Redesigning a minibinder for a DUF1232 protein

The target was a DUF1232 domain-containing protein from a Deltaproteobacteria bacterium.

Target sequence: MKKDEIGDVAHIDFYRQLRAQLHNWAKTKGKAYEYLEYLLLAPDFFYLLVKLMFDGNVPLKAKARTGVVILYYIFPLDIVPEALLGPVGFADDLVLAVWTIRNLLGSVDREVLLKHWPSEENLFVAMEKILNVADEWLGKGAYQKLKNFFKQKVMGA

Starting binder: DDERRLFLFLRFFFRSAFAVLATYGLAVAAALADGDGDDDDVEEIERDAREIIDRLFERFERFFRRFLRSQQ

Modelled complex:
Amino acid sequence: MKKDEIGDVAHIDFYRQLRAQLHNWAKTKGKAYEYLEYLLLAPDFFYLLVKLMFDGNVPLKAKARTGVVILYYIFPLDIVPEALLGPVGFADDLVLAVWTIRNLLGSVDREVLLKHWPSEENLFVAMEKILNVADEWLGKGAYQKLKNFFKQKVMGA
Amino acid sequence: DDERRLFLFLRFFFRSAFAVLATYGLAVAAALADGDGDDDDVEEIERDAREIIDRLFERFERFFRRFLRSQQ
């Protein structure tokens, strides 16, 4: 069994268990469940990002740009304290993952992304839902502010 | 609180993994900037990054399995 295939099987089973535990946790929180359900996709988006970074069909320049994007995205999200426990703190990781993957779409075919996507939900619908929810949590226009920041730091450099 | 421990671990794991991916991407960027295109250098960078990510997965998996047993 190929190294990547062995890792894929073990990791996808782990991600499925993690999602189930987070889902059960979200059910106990009541009113916040709807937004927390989108946060439960964070393991799926993280899995996708890792698989993409080690996929030979992703150009080296795209991998390089992704590293720069992750670095610059981390700095602004450090404004939200890492000690903030629970789903709000998890949102930064989810937004980072989704934004990074969206940036890769300009460099790779959709089929490469879909090949690694482990969820039954439509990847692109899930991405747009998460970015819209992020605007609600961080205030109106937070998504646009993040886009402008990364545009200036990553693309304009 | 077990829920706090889970979310603290998730943040640590994801943040550590993002840092490794960022370092990997920056190392690739540096290799490309040399204009050399040495495939052996890029392959070594990828191999090192993959090894670190695999170790992170292993640590996270052991912690998560232990956490699940404590919930039984």
């Amino acid at each position: 069994m190929k190294k990547d295939e062995i890792g894929d099987v073990a990791h996808i089973d782990f991600y499925r268990q993690l999602r189930a535990q987070l889902h059960n946790w979200a059910k106990t929180k009541g009113k916040a469940y709807e937004y927390l359900e989108y946060l439960l996709l964070a393991p799926d988006f993280f899995y996708l990002l890792v698989k993409l970074m080690f996929d030979g069909n992703v150009p080296l320049k795209a991998k390089a740009r992704t590293g720069v994007v992750i670095l610059y995205y981390i700095f602004p999200l450090d404004i939200v304290p890492e000690a903030l426990l629970g789903p709000v703190g998890f949102a930064d990781d989810l937004v980072l993952a989704v934004w990074t993957i969206r940036n890769l779409l300009g460099s790779v075919d959709r089929e490469v992304l879909l090949k690694h996507w482990p969820s039954e939900e439509n990847l692109f619908v899930a991405m747009e839902k998460i970015l819209n929810v992020a605007d609600e949590w961080l205030g109106k226009g937070a998504y646009q502010k993040l886009k402008n920041f990364f545009k200036q730091k990553v693309m304009g450099a | 609180d077990d829920e706090r421990r889970l979310f603290l671990f998730l943040r640590f794991f994801f943040r550590s993994a993002f840092a490794v991916l960022a370092t990997y991407g920056l190392a690739v960027a540096a290799a490309l900037a040399d204009g050399d295109g040495d495939d052996d250098d890029v392959e070594e960078i990828e191999r090192d990054a993959r090894e670190i990510i695999d170790r992170l997965f292993e640590r996270f998996e052991r912690f998560f399995r232990r956490f699940l047993r404590s919930q039984q």

Every structure and binding effect described here was computed, not measured.

The first mutant combined V28→I and E61→S, and in silico it looked like an upgrade on the starting binder. In the first helix, I28 kept valine's contacts with target L60 and A64, and its extra carbon reached K63. In the second helix, serine settled against target F14, which glutamate had only grazed. Either could have helped, and the mutant became the incumbent.

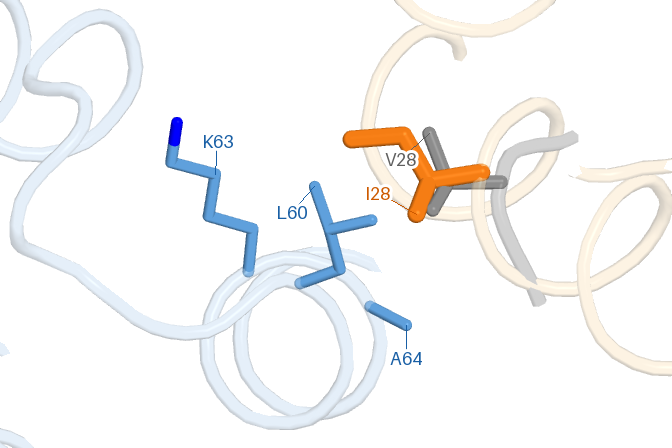
V28→I beside target L60, K63 and A64, with the old side chain gray, the new one orange and target residues blue. Dashes in these pictures mark polar contacts in a single prediction; the text counts only contacts that most of the models share.

The predicted binding change for A49→V with F60→Q was a decrease. Valine met target F54 as alanine had, and glutamine, like phenylalanine, only brushed target F14. Binder R11 lost its salt bridge to target D93, but the local contacts offered little explanation.

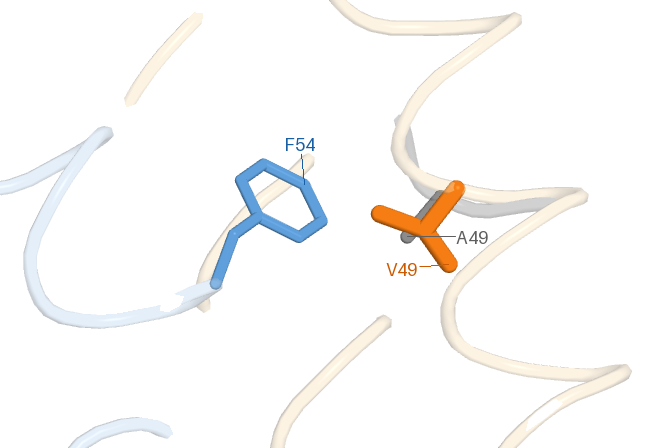
A49→V beside target F54.

Against the incumbent, the computed outcome for A19→E with A22→P was a large loss. Position 19 had no stable contact either way, and P22 still lay against target I70 and L71. Proline cannot donate a backbone hydrogen bond, so it may have disturbed the middle of the first helix.

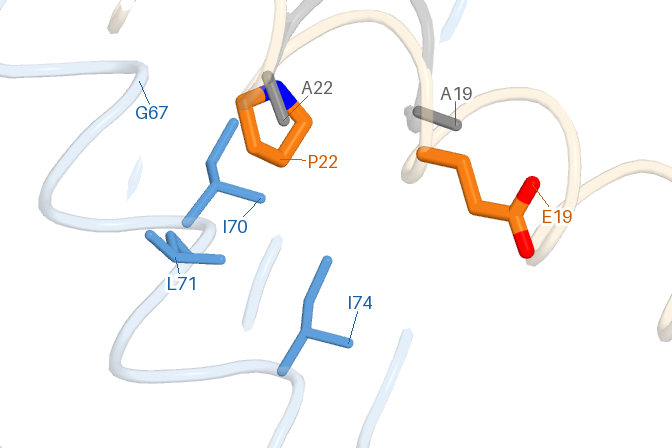
A22→P and A19→E near target G67, I70, L71 and I74.

For F7→M with F57→W, predicted affinity fell. Methionine kept target W25 and F90 but let go of L22, G86 and P87. Tryptophan added target F14, V50 and a hydrogen bond to Y15. Those gains may not have made up for losing the broad ring at 7, or the tryptophan may itself have fitted poorly.

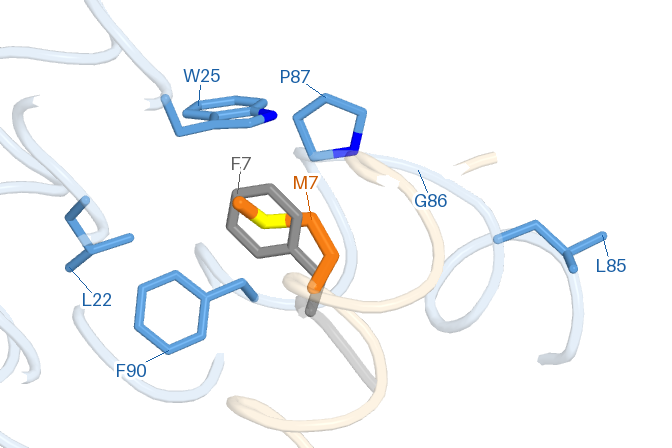
F7→M among target L22, W25, G86, P87 and F90.

Checked in silico, E3→R with Y24→W looked like a major downgrade. Arginine gave up glutamate's hydrogen bond to target W25 and its salt bridge to K29, whose charge it now shared. Tryptophan reached target K63 but lacked the hydroxyl that had bonded to the M53 backbone. Both lost polar contacts, a plausible cause.

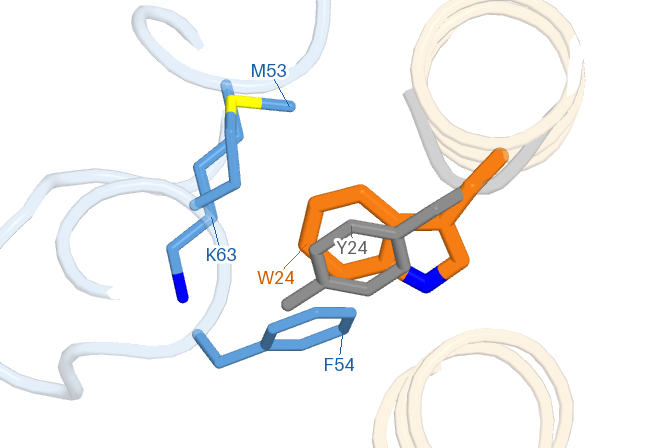
Y24→W beside target M53, F54 and K63.

R11→Y with D54→P brought a steep decrease in predicted binding. R11 had bonded to the backbone of target G89 and paired with D93, whereas tyrosine lay against V80, L84 and L85. Proline removed the hydrogen bond from D54 to target H11 and may also have strained the second helix.

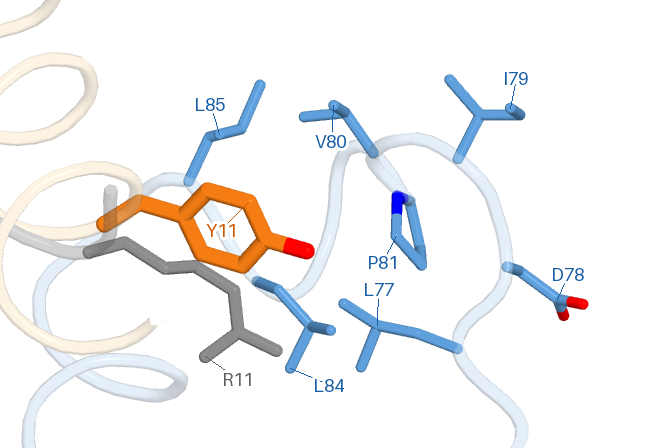
R11→Y near target V80, L84 and L85.

The modelled outcome for F18→L with F57→Y was a gain. Leucine dropped target L49 and A97 but stayed among F46, I70, I74, D93 and L96, so this largely greasy patch apparently did not require a ring. Tyrosine kept the packing against target H11 and Y15 and added a hydrogen bond to Y15. Both replacements passed into the new incumbent.

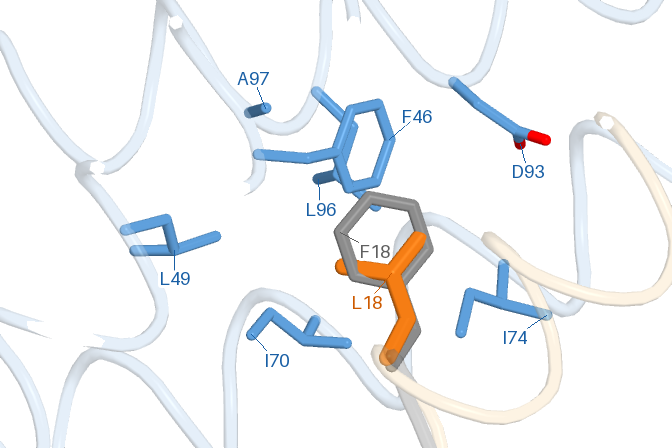
F18→L among target F46, L49, I70, I74, D93 and L96.

With L26→W and A29→Y, predicted affinity stayed about level. Tryptophan covered the same target residues as leucine, V68 and L71, while tyrosine, like alanine, only skimmed A64. The added bulk found no new partners, and the incumbent stayed.

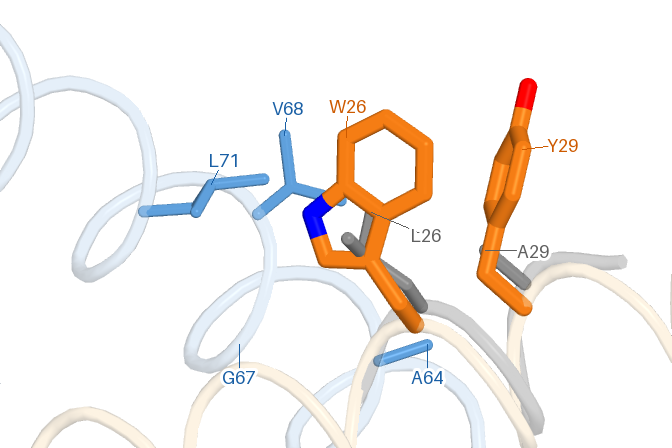
L26→W and A29→Y near target A64, V68 and L71.

On computation, L10→F with R50→L looked like a downgrade. Phenylalanine met target L18, L22 and F90 just as leucine had. L50 still rested on target F54 but could not supply arginine's hydrogen bond to its backbone, which may have been the cost.

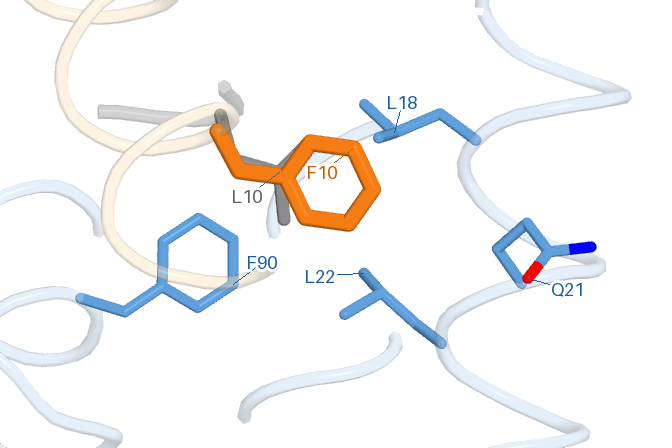
L10→F among target L18, L22 and F90.

The predicted change for L6→A with I53→V was also a decrease. Alanine no longer reached target Q21 and W25, while valine stayed on F54. Both side chains shrank, and thinner packing was a reasonable suspect.

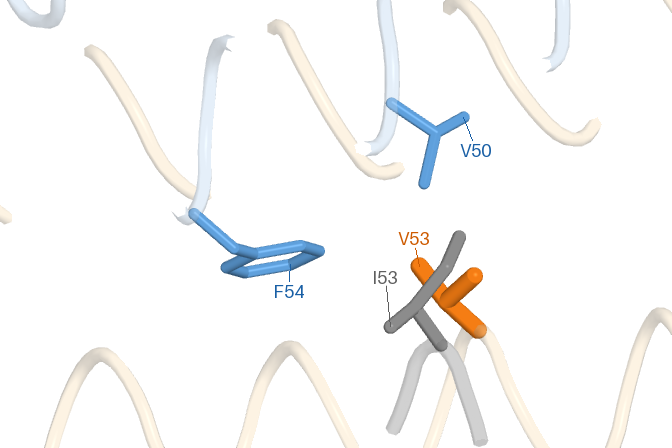
I53→V near target V50 and F54.

Compared with the incumbent, L6→M with F14→Q was a computed loss. Methionine preserved the contacts with target Q21 and W25. Binder Q14 lost target A42 and put a polar amide against the rings of F46 and F90, probably a poorer match than phenylalanine.

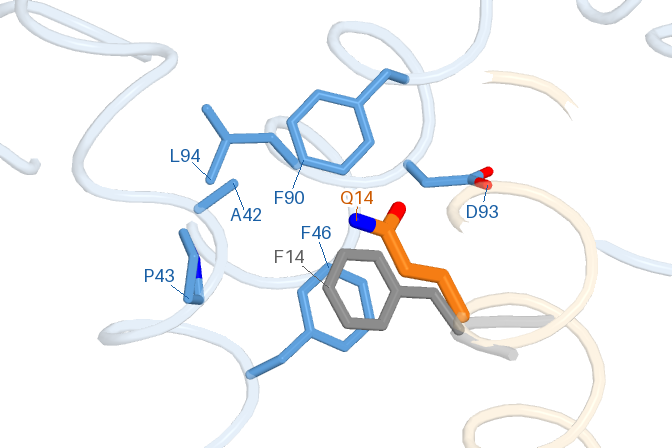
F14→Q among target A42, P43, F46 and F90.

For R11→D with L21→R, predicted affinity fell sharply. No reliable bound arrangement emerged, so the new contacts were unknown. Aspartate reversed a charge that had paired with target D93, and arginine put a charge where leucine had nestled against the nonpolar L49, V50 and M53. Either could have been disruptive.

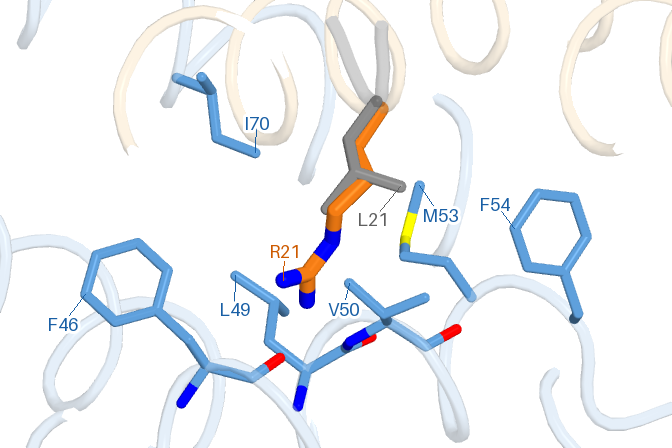
L21→R, overlaid on the incumbent's pose, near target L49, V50 and M53.

In silico, R15→Y with I28→F looked much weaker than the incumbent. Tyrosine made hydrogen bonds to target Y73 and D93 but gave up arginine's salt bridge to D93 and its bond to the I74 backbone. F28 touched the same target residues as isoleucine, L60, K63 and A64. Lost charge pairing or an oversized ring might have been responsible.

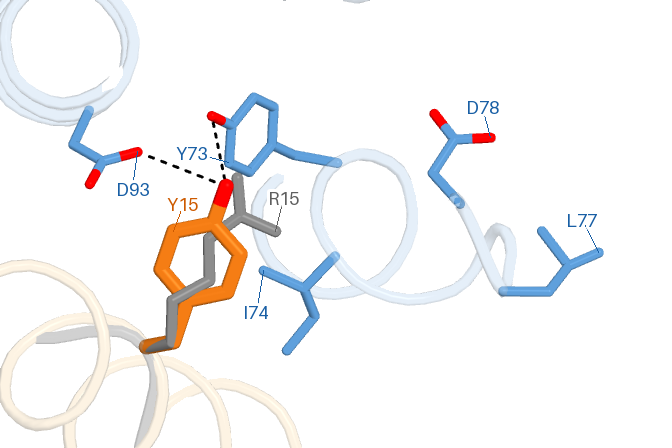
R15→Y near target Y73, I74 and D93.

F7→R with L32→N registered a decrease in predicted binding. Arginine bonded to the backbone of target G86 but left L22, W25 and F90. Asparagine lost target L60 and hardly reached K61. Nonpolar packing thus thinned at both ends of the first helix, a likely penalty.

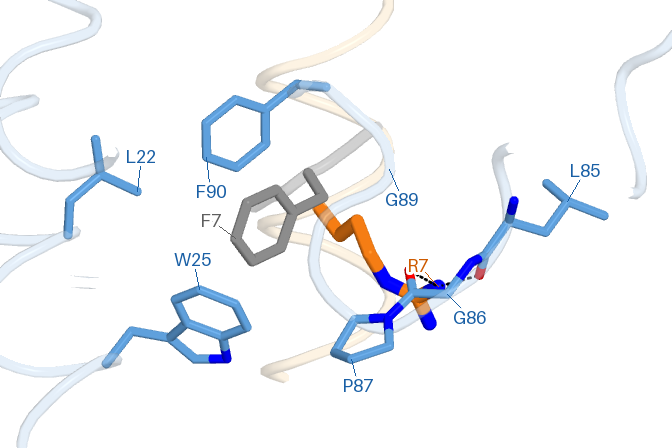
F7→R near target L22, W25, G86, P87, G89 and F90.

The computed outcome for G25→T with Y57→N was a heavy loss. Threonine pressed against target M53 and K63 where glycine had only skirted the surface, possibly crowding a close approach. Asparagine met target F14 but abandoned H11 and Y15, along with the hydrogen bond to Y15.

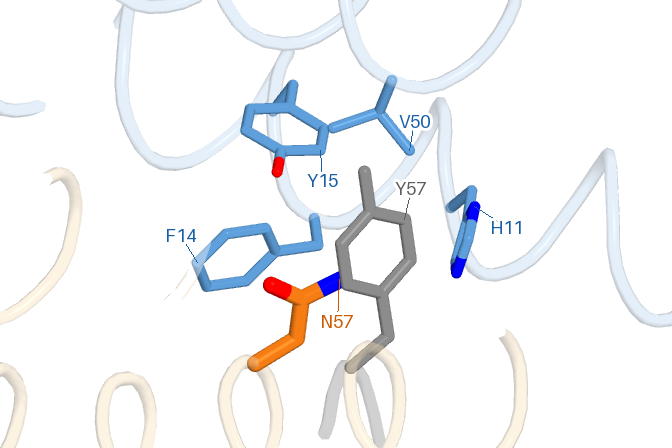
Y57→N near target H11, F14 and Y15.

For R11→M with F14→P, modelled affinity dropped steeply. Methionine lay on target L84 and L85 without arginine's links to G89 and D93. Proline still touched target F46 and F90 but removed a ring and risked bending the helix. Replacing R11 had now accompanied large losses repeatedly, though always alongside another risky change.

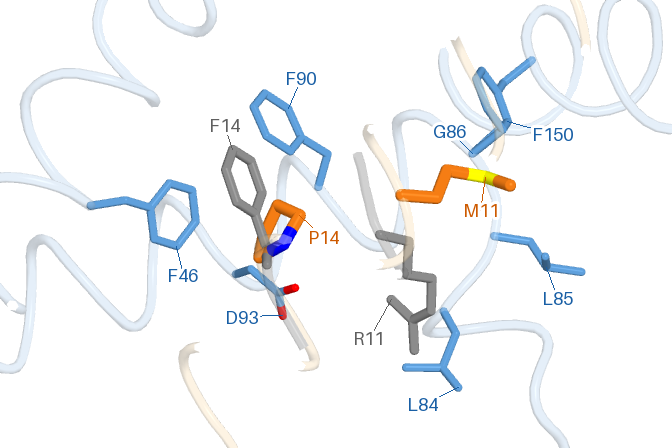
R11→M and F14→P near target F46, L84, L85, F90 and D93.

Checked computationally, L21→T with I28→Y looked like a severe downgrade. The binder could not be placed with confidence, leaving no new contacts to inspect. Threonine was smaller and more polar than the leucine that had covered target L49, V50 and M53, and tyrosine again put a ring at 28. Both fitted earlier suspicions without separating them.

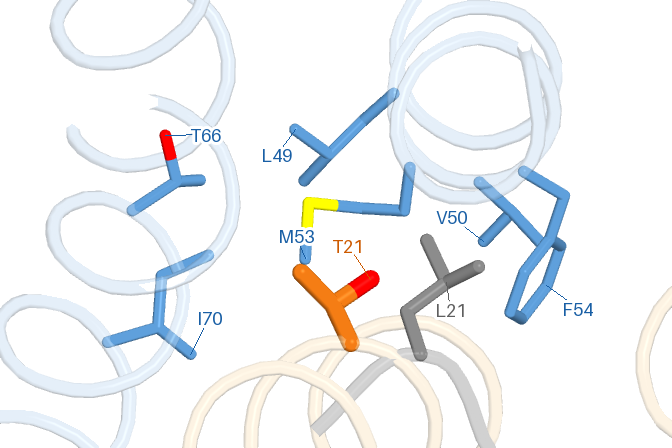
L21→T near target L49, V50 and M53.

For L8→Y with R65→E, predicted binding showed essentially no change. Tyrosine picked up target L85 where leucine had no lasting partner, and glutamate lost a faint touch on target Q17. These positions seemed peripheral, and neither replacement was kept.

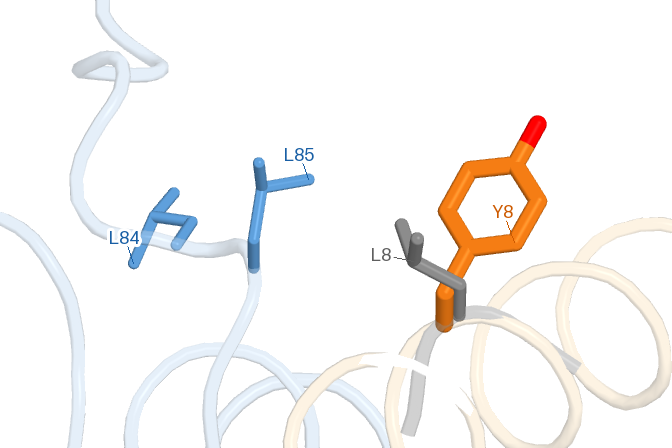
L8→Y near target L84 and L85.

Against the incumbent, the predicted outcome for A17→L with A19→R was a gain. Alanine at 17 had made no consistent contact in the incumbent, while leucine reached target F46 and V50. R19, like alanine, only grazed target I74. The added nonpolar packing was the more visible explanation, though the two were not tested apart, and both were kept.

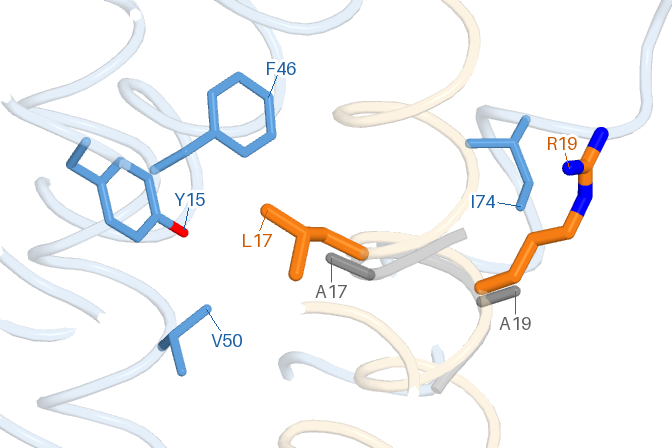
A17→L and A19→R near target Y15, F46, V50 and I74.

That mutant was the best overall and was predicted to bind far better than the start, with a confidently modelled interface. It carried A17→L, F18→L, A19→R, V28→I, F57→Y and E61→S.

Final binder: DDERRLFLFLRFFFRSLLRVLATYGLAIAAALADGDGDDDDVEEIERDAREIIDRLYERFSRFFRRFLRSQQ

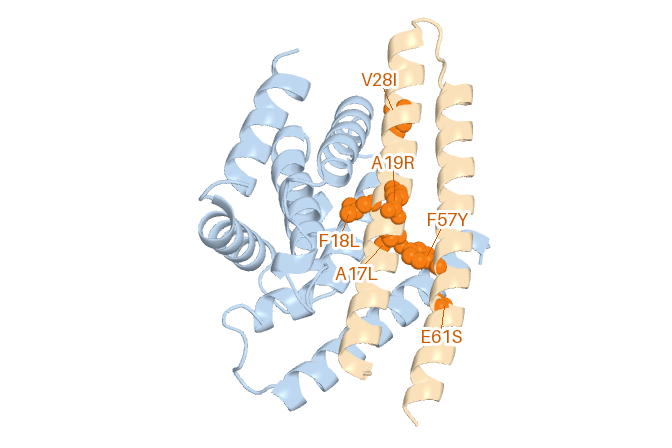
The final complex, with the target pale blue, the binder pale orange and side chains that differ from the start as orange spheres.

Because replacements came in pairs, the preferences at single positions remained inferences. The predictions favored a nonpolar face along the binder's first helix: F7 against target W25 and F90, F14 against F46 and F90, and leucines at 17, 18 and 21 across F46, V50, M53 and I70. Farther along, they favored I28 and L32 against target L60.

Around that face, they favored well-placed polar groups: binder E3 by target K29, R11 by the G89 backbone, R15 by D92 and D93, Y24 and R50 by the backbones of M53 and F54, and D54 and Y57 by H11 and Y15. They argued against prolines within the helices, polar side chains at 7, 14 or 21, rings at 28, and giving up the arginines at 11 and 15. Extra bulk at 8, 26 and 29 brought no predicted benefit.